# Minibinder against a Bacteroidota SAM-dependent methyltransferase

The target is a class I SAM-dependent methyltransferase from Bacteroidota, an enzyme of the family that transfers methyl groups from S-adenosylmethionine. The sequence shown may be one domain of the full protein.

Target sequence: MHSRISKKLHADNIEVIVGNIDHTLPETLAKLSAKIDFAYFDANHRYEPTVRYFEDCLPYMHNDSVFIFDDIYWSDEMTQAWEYIKKHPQVTLTVDLFWIGLVFFRKEQVKEHFTLRF

The site is a largely hydrophobic face built from strands and the loops beside them. L93, V95, F104, F114, L116 and F118 supply most of the greasy surface, F38 and V66 extend it, and W99 and I100 lie at one edge. Charged residues border it, among them E112, D12 and R117.

The binder is a 71-residue helical minibinder. Helix 1 lies along the hydrophobic face, helix 3 covers the area around F118, and the N-terminal loop runs beside R117. Each effect reported here comes from a structure prediction model's scoring of the interface; structures and outcomes alike are computed, not measured.

Starting binder, the first reference: QEFEIDADSPSRDRLARALLEALRVLARVMKKAGVPEYRSFERFAKRMERELKKSPEAALELFAEFFSALS

Here is the predicted structure of the unmutated complex.
């Protein structure tokens, strides 16, 4: 099974983590000294892990954080995960680009979901 | 290339600004990580900002071109 790490990069405290995300993410998050500016989720394309990874990262987001989910229409399960994320109370603006989804948390933005197709 | 957005003009402005900010954040992250391609993202963000001054639609059209080239 192919797994990828959510990447978190700080201005002066950049940490790149490679490994099995199912086992390392909670431990890595517990060691963070700063909030997450940017997270890219390119993992196993299953509903439960995708939602769990999203929820695990939420306490570390801030108003300007950007989360990106890869392959949001890979399967019915990923589509369901994307719907869960869009409905989440902390999420404000989302952009559905078909093969990836962008997620914003800015409180000053109206909760709004855009679909772009090229 | 054509794109479809179900949004009115103020919503398109909010979308364009959010995408521009996402590009800026990504470029900043790539630069700190030592990924030289950050320069391409910085240049694109500047182009998108200039187009946004013209209209949200111009910025979104440019974004669509950029993103299609990546896929």
């Amino acid at each position: 099974m192919h797994s990828r790490i959510s990447k978190k990069l700080h201005a002066d405290n950049i940490e790149v983590i490679v490994g099995n995300i199912d086992h390392t993410l909670p431990e890595t998050l517990a060691k963070l000294s700063a909030k997450i500016d940017f997270a890219y989720f390119d993992a196993n394309h299953r509903y439960e892990p995708t939602v769990r990874y999203f929820e695990d990262c939420l306490p570390y987001m801030h108003n300007d954080s950007v989360f990106i989910f890869d392959d949001i229409y890979w399967s019915d399960e990923m589509t369901q995960a994307w719907e869960y994320i869009k409905k989440h109370p902390q999420v404000t603006l989302t952009v559905d680009l078909f093969w990836i989804g962008l997620v914003f948390f800015r409180k000053e933005q109206v909760k709004e979901h855009f679909t772009l197709r090229f | 290339q054509e794109f479809e957005i179900d949004a009115d003009s103020p919503s398109r402005d909010r979308l364009a600004r959010a995408l521009l900010e996402a590009l800026r954040v990504l470029a900043r992250v790539m630069k700190k990580a030592g990924v030289p391609e950050y320069r391409s993202f910085e240049r694109f963000a500047k182009r998108m900002e200039r187009e946004l001054k013209k209209s949200p639609e111009a910025a979104l059209e440019l974004f669509a071109e950029f993103f299609s080239a990546l896929s």

## S9->R

S9 sits at the start of the binder's helix 1 and has no steady contact with the target. The mutation swaps a small polar side chain for a long, positively charged one.

Probably, S9->R leaves the binder binding the target just as tightly. R9 finds no steady partner either, which likely explains the flat result: the new charge has nothing to act on. The starting binder remains the reference.

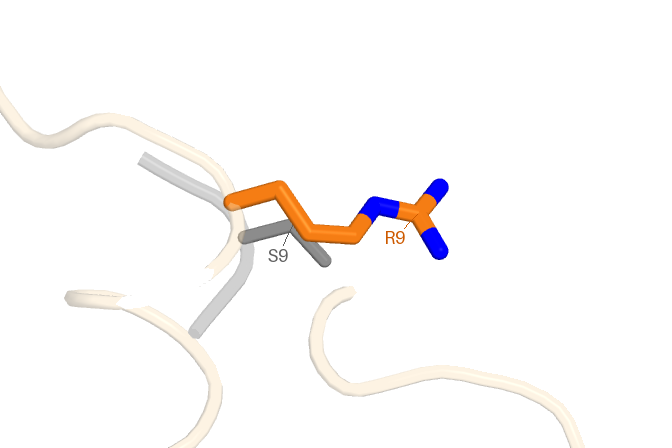
Close-up of S9->R, with the old side chain in gray and the new one in orange; the target's residues are blue in these views, but none is close enough to be drawn here. Only one of the repeated predictions is pictured each time, with dashes for its possible hydrogen bonds; the text goes by what most predictions agree on, which may be fewer bonds.

## R14->A

R14, on the binder's helix 1, forms a salt bridge with the target's E112. Alanine is small and uncharged.

Computed R14->A vs. the reference: negative for binding, by a plain margin. The model gives no dependable placement for A14, so its contacts can't be read. Alanine cannot pair with E112 in any case, and losing that charge pair is the likely reason. The reference is unchanged.

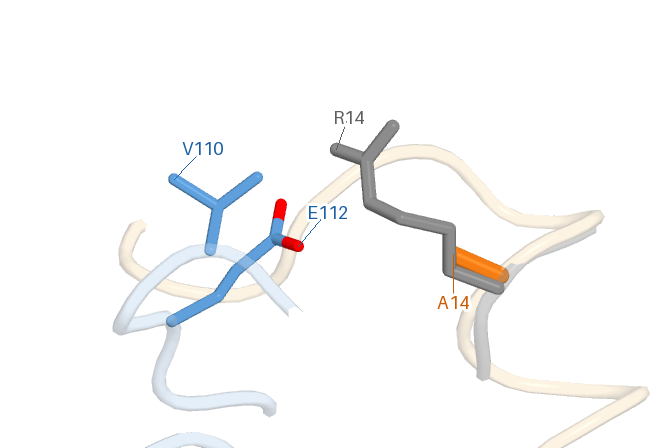
Close-up of R14->A, the variant laid onto the earlier design's pose, with the target's V110 and E112.

## E21->R

E21 is on the binder's helix 1, where it makes only slight contact with the target's R106. The mutation reverses its charge.

Bearing the E21->R substitution, the binder is predicted to bind the target far more strongly. R21 forms a salt bridge with the target's D64 and lies against R106, although the two arginines carry like charges. Elsewhere, the binder's F67 gives up its contact with W99. The new pairing with D64 is a plausible reason for the gain, outweighing the repulsion from R106. This design becomes the reference, so R21 is carried forward.

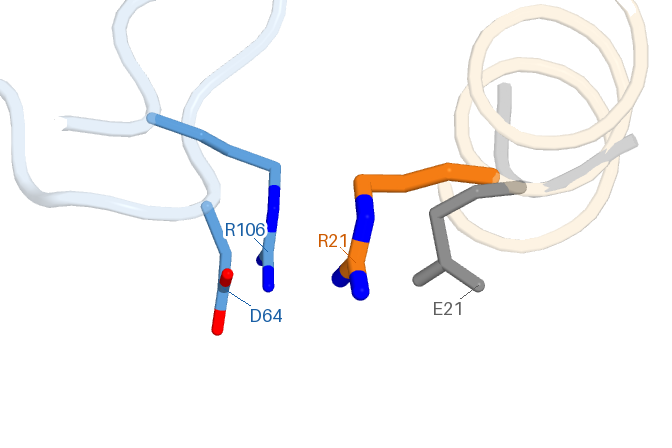
Close-up of E21->R with the target's D64 and R106.

## L19->F, F41->L, A64->T

Three mutations come together. L19, on helix 1, sits against the target's V95. F41, on helix 2, has no steady target contact. A64, on helix 3, rests on F118.

Against the reference, L19->F with F41->L and A64->T likely loses on binding, and by a wide margin. F19 keeps V95 and adds L102 and L116, while T64 has only a faint contact with F118 and L41 still has none. The binder's R14, V25 and F67 also gain contacts, with V110, D37 and W99 respectively. The contact list therefore doesn't explain so large a drop, and the design can't say which mutation is responsible. The reference stays.

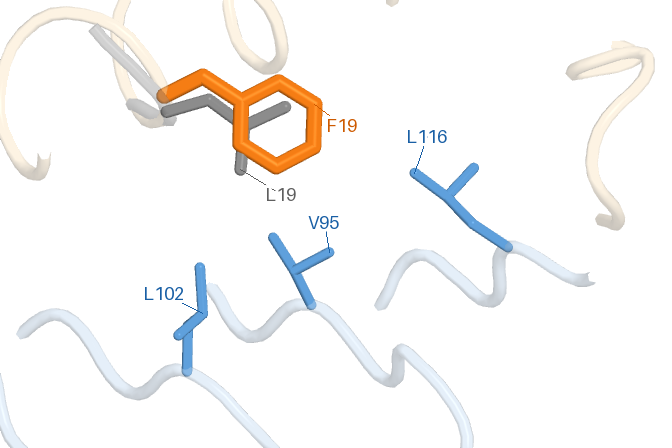
Close-up of L19->F with the target's V95, L102 and L116.

## S11->T, R14->I, E37->K

S11 and R14 both face the target's E112 from helix 1: S11 through a hydrogen bond, alongside contact with F114, and R14 through its salt bridge. E37, on helix 2, has no steady target contact.

The variant with S11->T, R14->I and E37->K is predicted to bind much less strongly. T11 still touches E112 and F114 but without the hydrogen bond, and I14 sits against Q109 instead. K37 remains without a steady contact. The backbone hydrogen bond between the binder's E4 and R117 also disappears, while F67 gains W99. The likely reason is that E112 is left without its polar and charged partners, though the three mutations aren't separated. The reference stays.

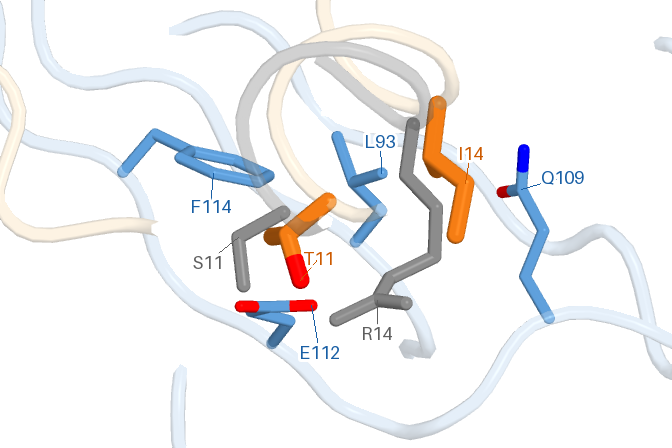
Close-up of S11->T and R14->I with the target's L93, Q109, E112 and F114.

## A18->S, A33->L, F63->Y

A18, in the middle of helix 1, lies against the target's L93 and F104. A33, toward the end of that helix, touches K8 and makes a hydrogen bond to it through its own backbone. F63, on helix 3, covers L97, L116 and F118.

A18->S, A33->L and F63->Y together likely make the binder, relative to the reference, a looser binder. S18 keeps both neighbors and adds a hydrogen bond to Q109. L33 leaves K8 for the target's I14, and Y63 keeps only F118. The binder's L26 and F67 also lose F38 and I100. The thinner hydrophobic contact is a likely contributor, but no single mutation can be blamed. The reference stays.

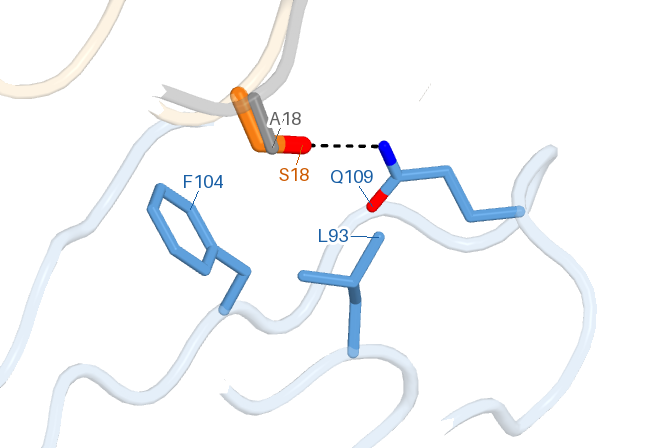
Close-up of A18->S with the target's L93, F104 and Q109.

## F63->L

Here F63 changes alone. Its aromatic ring lies against the target's L97, L116 and F118.

Probably, F63->L leaves the binder binding the target less tightly, by a plain margin. L63 has no steady target contact, and F67 loses I100, while R14 gains V110. Leucine is hydrophobic too, so the likely problem is its smaller size and missing ring, which leave the contacts of F63 unfilled. The reference stays.

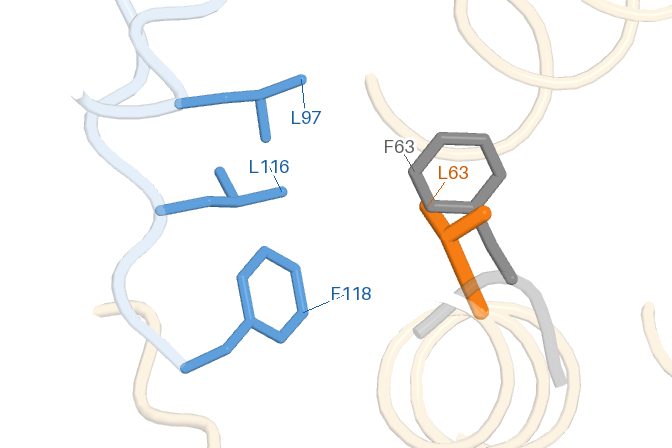
Close-up of F63->L with the target's L97, L116 and F118.

## A18->I, L26->I, M30->G

All three positions are on helix 1. A18 lies against the target's L93 and F104, L26 against F38, and M30 has no steady target contact.

Computed A18->I, L26->I and M30->G vs. the reference: strongly negative for binding. Yet I18 and I26 keep the same target neighbors as the residues they replace, and G30 makes no steady contact, as before. The contacts don't explain the drop, and its source among the three stays open. The reference is unchanged.

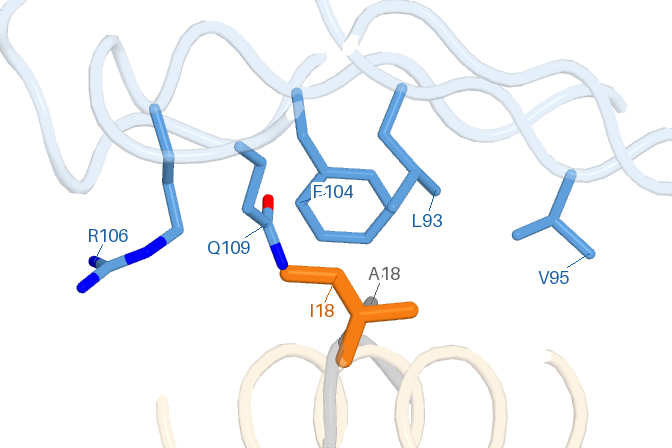
Close-up of A18->I with the target's L93, V95, F104, R106 and Q109.

## E2->A, A18->V, R21->K

E2, in the N-terminal loop, has only a light touch on the target's R117 and F118. A18 lies against L93 and F104. R21 pairs with D64 and rests on R106.

Bearing E2->A, A18->V and R21->K, the binder is predicted to bind the target far less strongly. A2 and V18 keep their predecessors' contacts. K21 keeps the salt bridge with D64 and stays near the like charge of R106, but no longer rests against it. These small differences don't account for the size of the loss. Extra bulk at position 18 is a possible cause, shared with A18->I, but neither design isolates it. The reference stays.

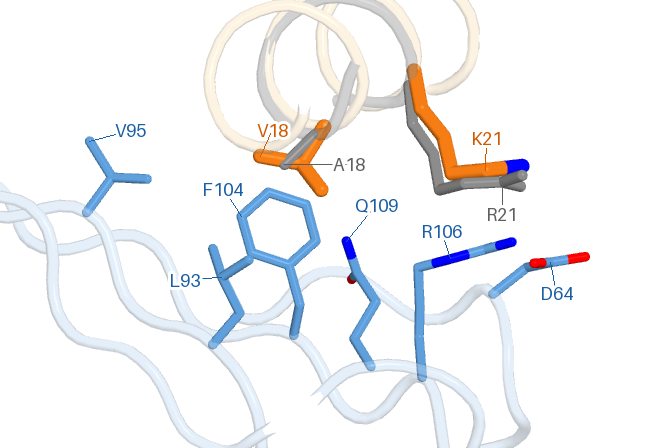
Close-up of R21->K and A18->V with the target's D64, L93, V95, F104, R106 and Q109.

## G34->R

G34 lies in the loop after helix 1 and has no steady target contact. Arginine brings length and a positive charge.

Against the reference, G34->R likely ties on binding. R34 makes no steady contact either, so the added charge probably has no useful partner at this site. The reference stays.

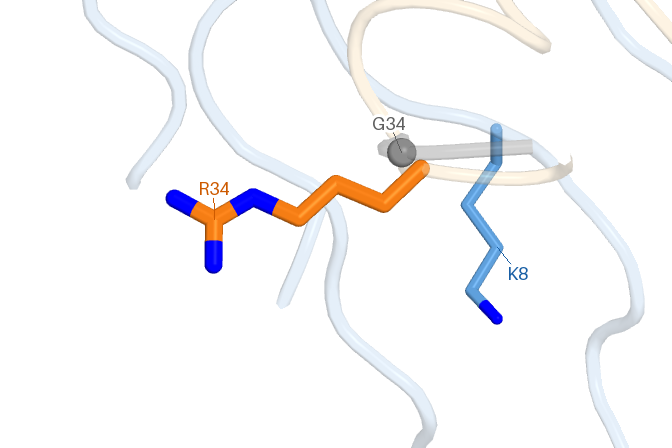
Close-up of G34->R with the target's K8.

## L19->F

L19->F returns, this time alone. L19 lies against the target's V95 in the reference.

The L19->F variant is predicted to bind less strongly, by a plain margin. F19 keeps V95 and reaches L102 and L116 as well, so the loss isn't due to a lack of local contact. Other parts of the interface change: V29 loses F38, and F67 trades I100 for W99. The larger ring may disturb the fit around it, which would make its extra contacts a poor bargain. The reference stays.

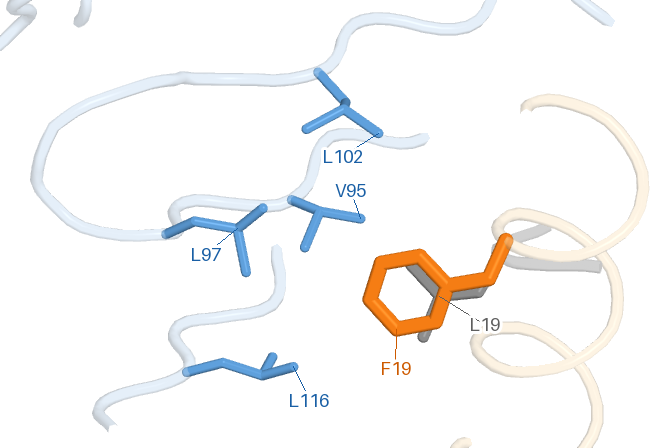
Close-up of L19->F with the target's V95, L97, L102 and L116.

## R14->H, L26->E, R28->S

On helix 1, R14 forms the salt bridge with the target's E112 and L26 rests against F38. R28 has no steady target contact.

R14->H, L26->E and R28->S together likely make the binder, relative to the reference, a much looser binder. H14 replaces the salt bridge with a hydrogen bond to E112, E26 has only marginal contact with F38, and S28 has no steady contact. The E4 backbone bond to R117 and the F67 contact with I100 are lost as well. A charged glutamate suits the aromatic F38 poorly, which may be part of the reason, but the mutations aren't separated. The reference stays.

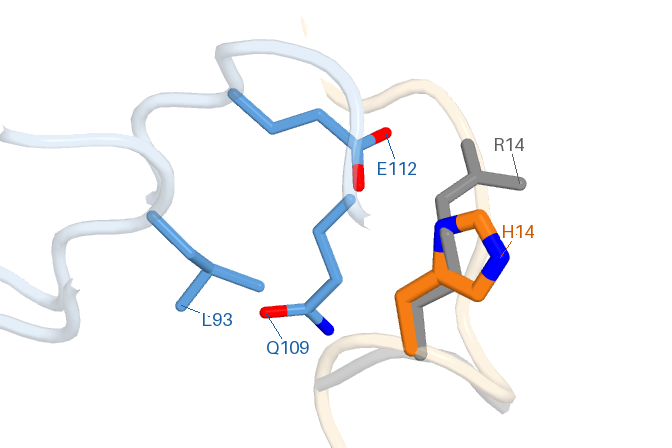
Close-up of R14->H with the target's L93, Q109 and E112.

## R21->D, M30->R, F67->M

R21 pairs with the target's D64 and rests on R106. M30 has no steady target contact. F67, on helix 3, lies against L97, I100 and F118.

Probably, R21->D with M30->R and F67->M leaves the binder binding the target less tightly. D21 forms a salt bridge with R106, M67 touches W99 and F118 but not L97 or I100, and R30 has no steady contact. The whole pose shifts: L19 moves from V95 to L116, A22 and L26 gain L102 and I68, and both the E4 bond to R117 and the A7 contact with F114 vanish. With so much moving at once, the loss can't be assigned to one mutation. The reference stays.

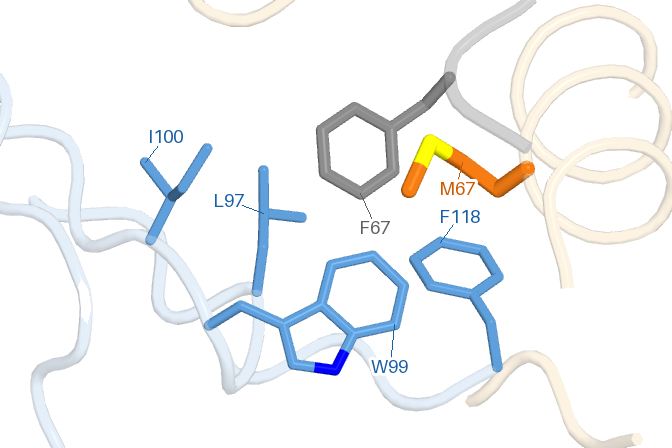
Close-up of F67->M with the target's L97, W99, I100 and F118.

## L19->E, R28->K, F63->Y

L19 lies against the target's V95, and F63 covers L97, L116 and F118. R28 has no steady target contact.

Computed L19->E, R28->K and F63->Y vs. the reference: strongly negative for binding. The model doesn't place the variant dependably, so none of the three new residues has contacts worth reading. A negative charge facing hydrophobic V95 is a likely part of the trouble, though the design doesn't isolate it. The reference stays.

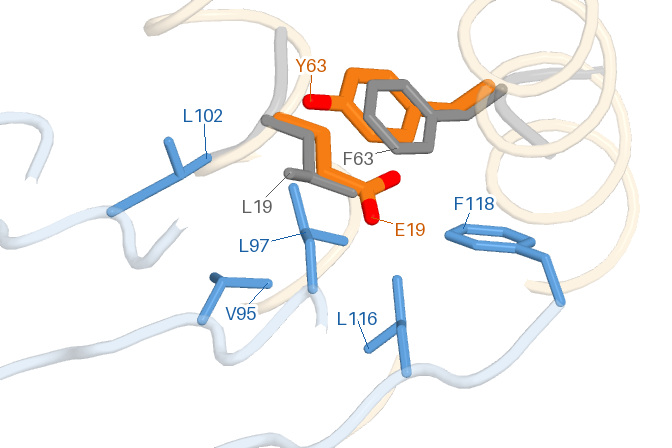
Close-up of F63->Y and L19->E, the variant laid onto the earlier design's pose, with the target's V95, L97, L102, L116 and F118.

## E2->N, P10->G, V35->K

E2 has a slight contact with the target's R117 and F118. P10, at the start of helix 1, and V35, in the loop after it, have no steady target contact.

Bearing E2->N, P10->G and V35->K, the binder is predicted to bind the target with unchanged strength. N2, G10 and K35 all lack steady contacts. The likely reason is that little was at stake at these positions. The reference stays.

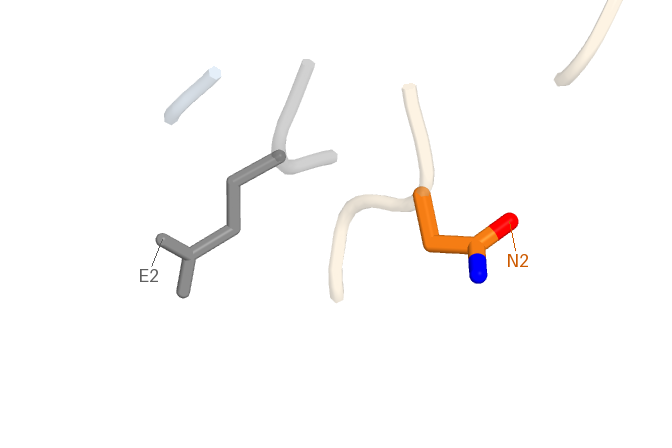
Close-up of E2->N, the old binder laid onto the new pose, with no target residue close enough to be drawn.

## F3->Q, L19->D, V29->Q

Three hydrophobic residues become polar or charged. F3, in the N-terminal loop, touches the target's L116 and F118; L19 lies against V95; V29, on helix 1, rests on F38.

Against the reference, F3->Q with L19->D and V29->Q likely loses on binding, by a wide margin. No reliable placement emerges for Q3, D19 or Q29. Polar and charged groups set against a greasy surface are the likely reason, with the shares of the three unknown. The reference stays.

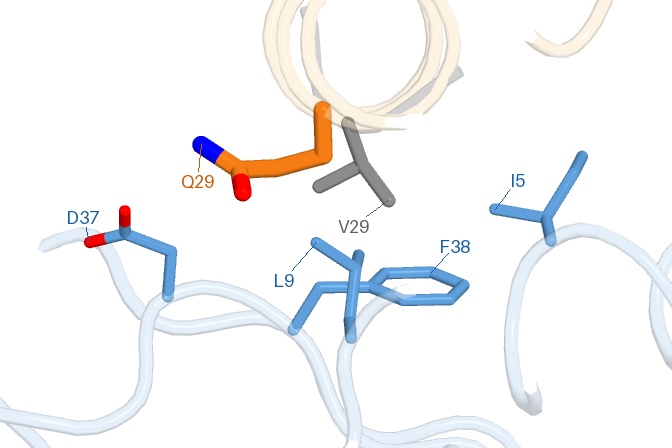
Close-up of V29->Q, the variant laid onto the earlier design's pose, with the target's I5, L9, D37 and F38.

## A33->Q, F67->Y, S68->V

A33 touches the target's K8 and hydrogen-bonds to it through its backbone. F67 lies against L97, I100 and F118. Its neighbor S68, also on helix 3, only grazes F118.

The variant with A33->Q, F67->Y and S68->V is predicted to bind more strongly, by a plain margin. Q33 keeps its contact with K8 but loses the backbone bond. Y67 stays against L97 and F118, gives up I100, and hydrogen-bonds to the backbone of L97. V68 now rests firmly on F118, and V29 gains E15. Y67 pairs an aromatic ring with a polar group, and V68 adds hydrophobic surface; either could contribute, but the gain belongs to the set. This design becomes the reference, carrying all three mutations forward with R21.

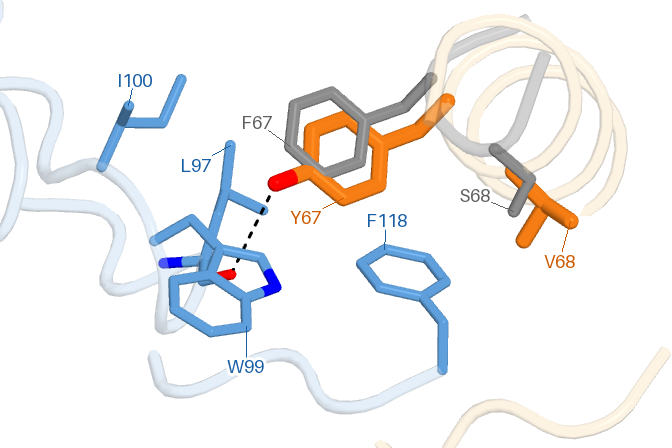
Close-up of F67->Y and S68->V with the target's L97, W99, I100 and F118.

## E2->R, L19->F, A64->M

E2 has a slight contact with the target's R117 and F118, L19 lies against V95, and A64 rests on F118.

E2->R, L19->F and A64->M together likely make the binder, relative to the reference, a much looser binder. R2 touches the same two residues just as lightly, F19 spans V95, L97, L102 and L116, and M64 stays on F118. A22 and V25 gain V66 and D37, but the E4 bond to R117 and the F63 contact with L97 are lost. F19 again brings more contacts without a better result, in line with its loss when tried alone; the other two mutations can't be judged separately. The reference stays.

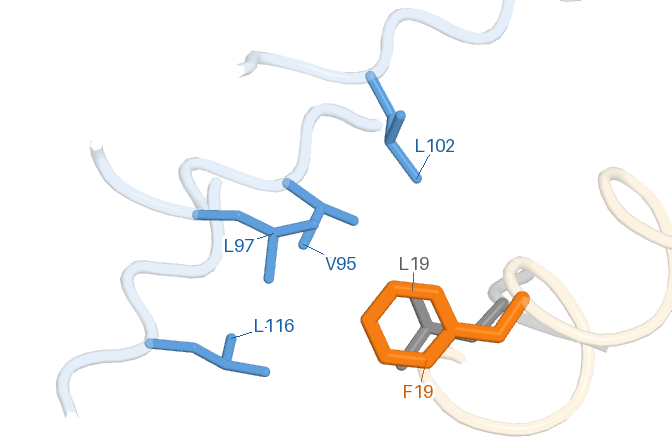
Close-up of L19->F with the target's V95, L97, L102 and L116.

## I5->V, Q33->A, A64->V

I5, in the N-terminal loop, has a light contact with the target's T115 and L116. Q33 touches K8, and Q33->A restores the starting residue. A64 rests on F118.

Probably, I5->V with Q33->A and A64->V leaves the binder binding the target more tightly, by a plain margin. V5 makes equally light contact, now including F114. A33 has only slight contact with K8 and H10, and V64 stays on F118. A22 gains V66, while F3, L15 and V29 lose F118, L116 and F38. Valine's extra hydrophobic surface at position 64 may help against F118, but the contacts give no full account. This design becomes the reference, with all three mutations kept.

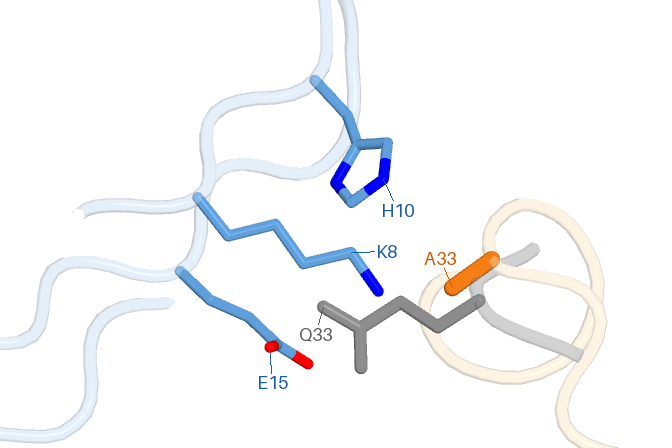
Close-up of Q33->A with the target's K8, H10 and E15.

## The overall best design

The last reference is the overall best, predicted to bind far more strongly than the starting binder. It differs from the start by I5->V, E21->R, A64->V, F67->Y and S68->V.

Final binder: QEFEVDADSPSRDRLARALLRALRVLARVMKKAGVPEYRSFERFAKRMERELKKSPEAALELFVEFYVALS

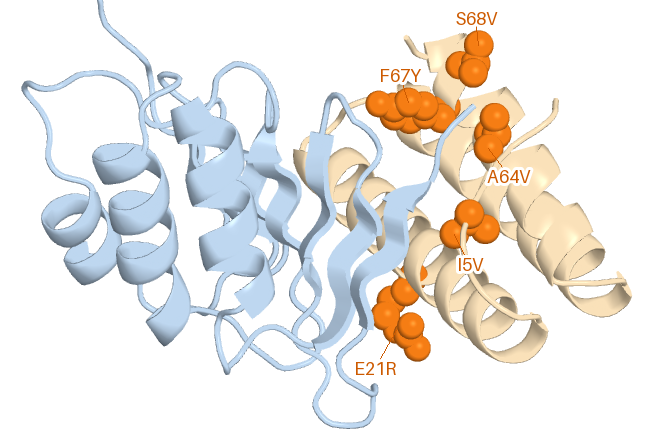
The whole final complex, with the target in pale blue, the binder in pale orange, and the side chains that differ from the start as orange spheres.

## What this target wants from a binder

The predictions favor a close hydrophobic fit with charges at the rim. On helix 1, L19 is the residue to keep against V95: phenylalanine loses even when tried alone, and glutamate and aspartate appear only in much weaker designs. A18 lies against L93 and F104, and the designs with serine, valine or isoleucine there all lose, though always in company. L26 faces F38, and leucine looks safer than isoleucine or glutamate, with the same caveat.

At the rim, position 14 wants arginine for E112; alanine alone weakens predicted binding, and isoleucine and histidine occur in losing sets. Position 21 favors arginine over the original glutamate. Its salt bridge with D64 is absent from the final model, where R21 rests on R106, so that explanation remains tentative. S11 also bonds to E112, and threonine there comes only in a losing set.

Helix 3 should cover F118 and its neighbors. F63 needs its aromatic ring, since leucine alone loses; tyrosine keeps the ring but appears only in losing sets. Tyrosine at 67 and valine at 64 and 68 belong to improved sets, without individual proof. Positions 9 and 34 tolerate arginine but offer no gain. Above all, the predictions favor keeping charge away from the greasy center, and they warn against assuming that more contacts mean tighter binding.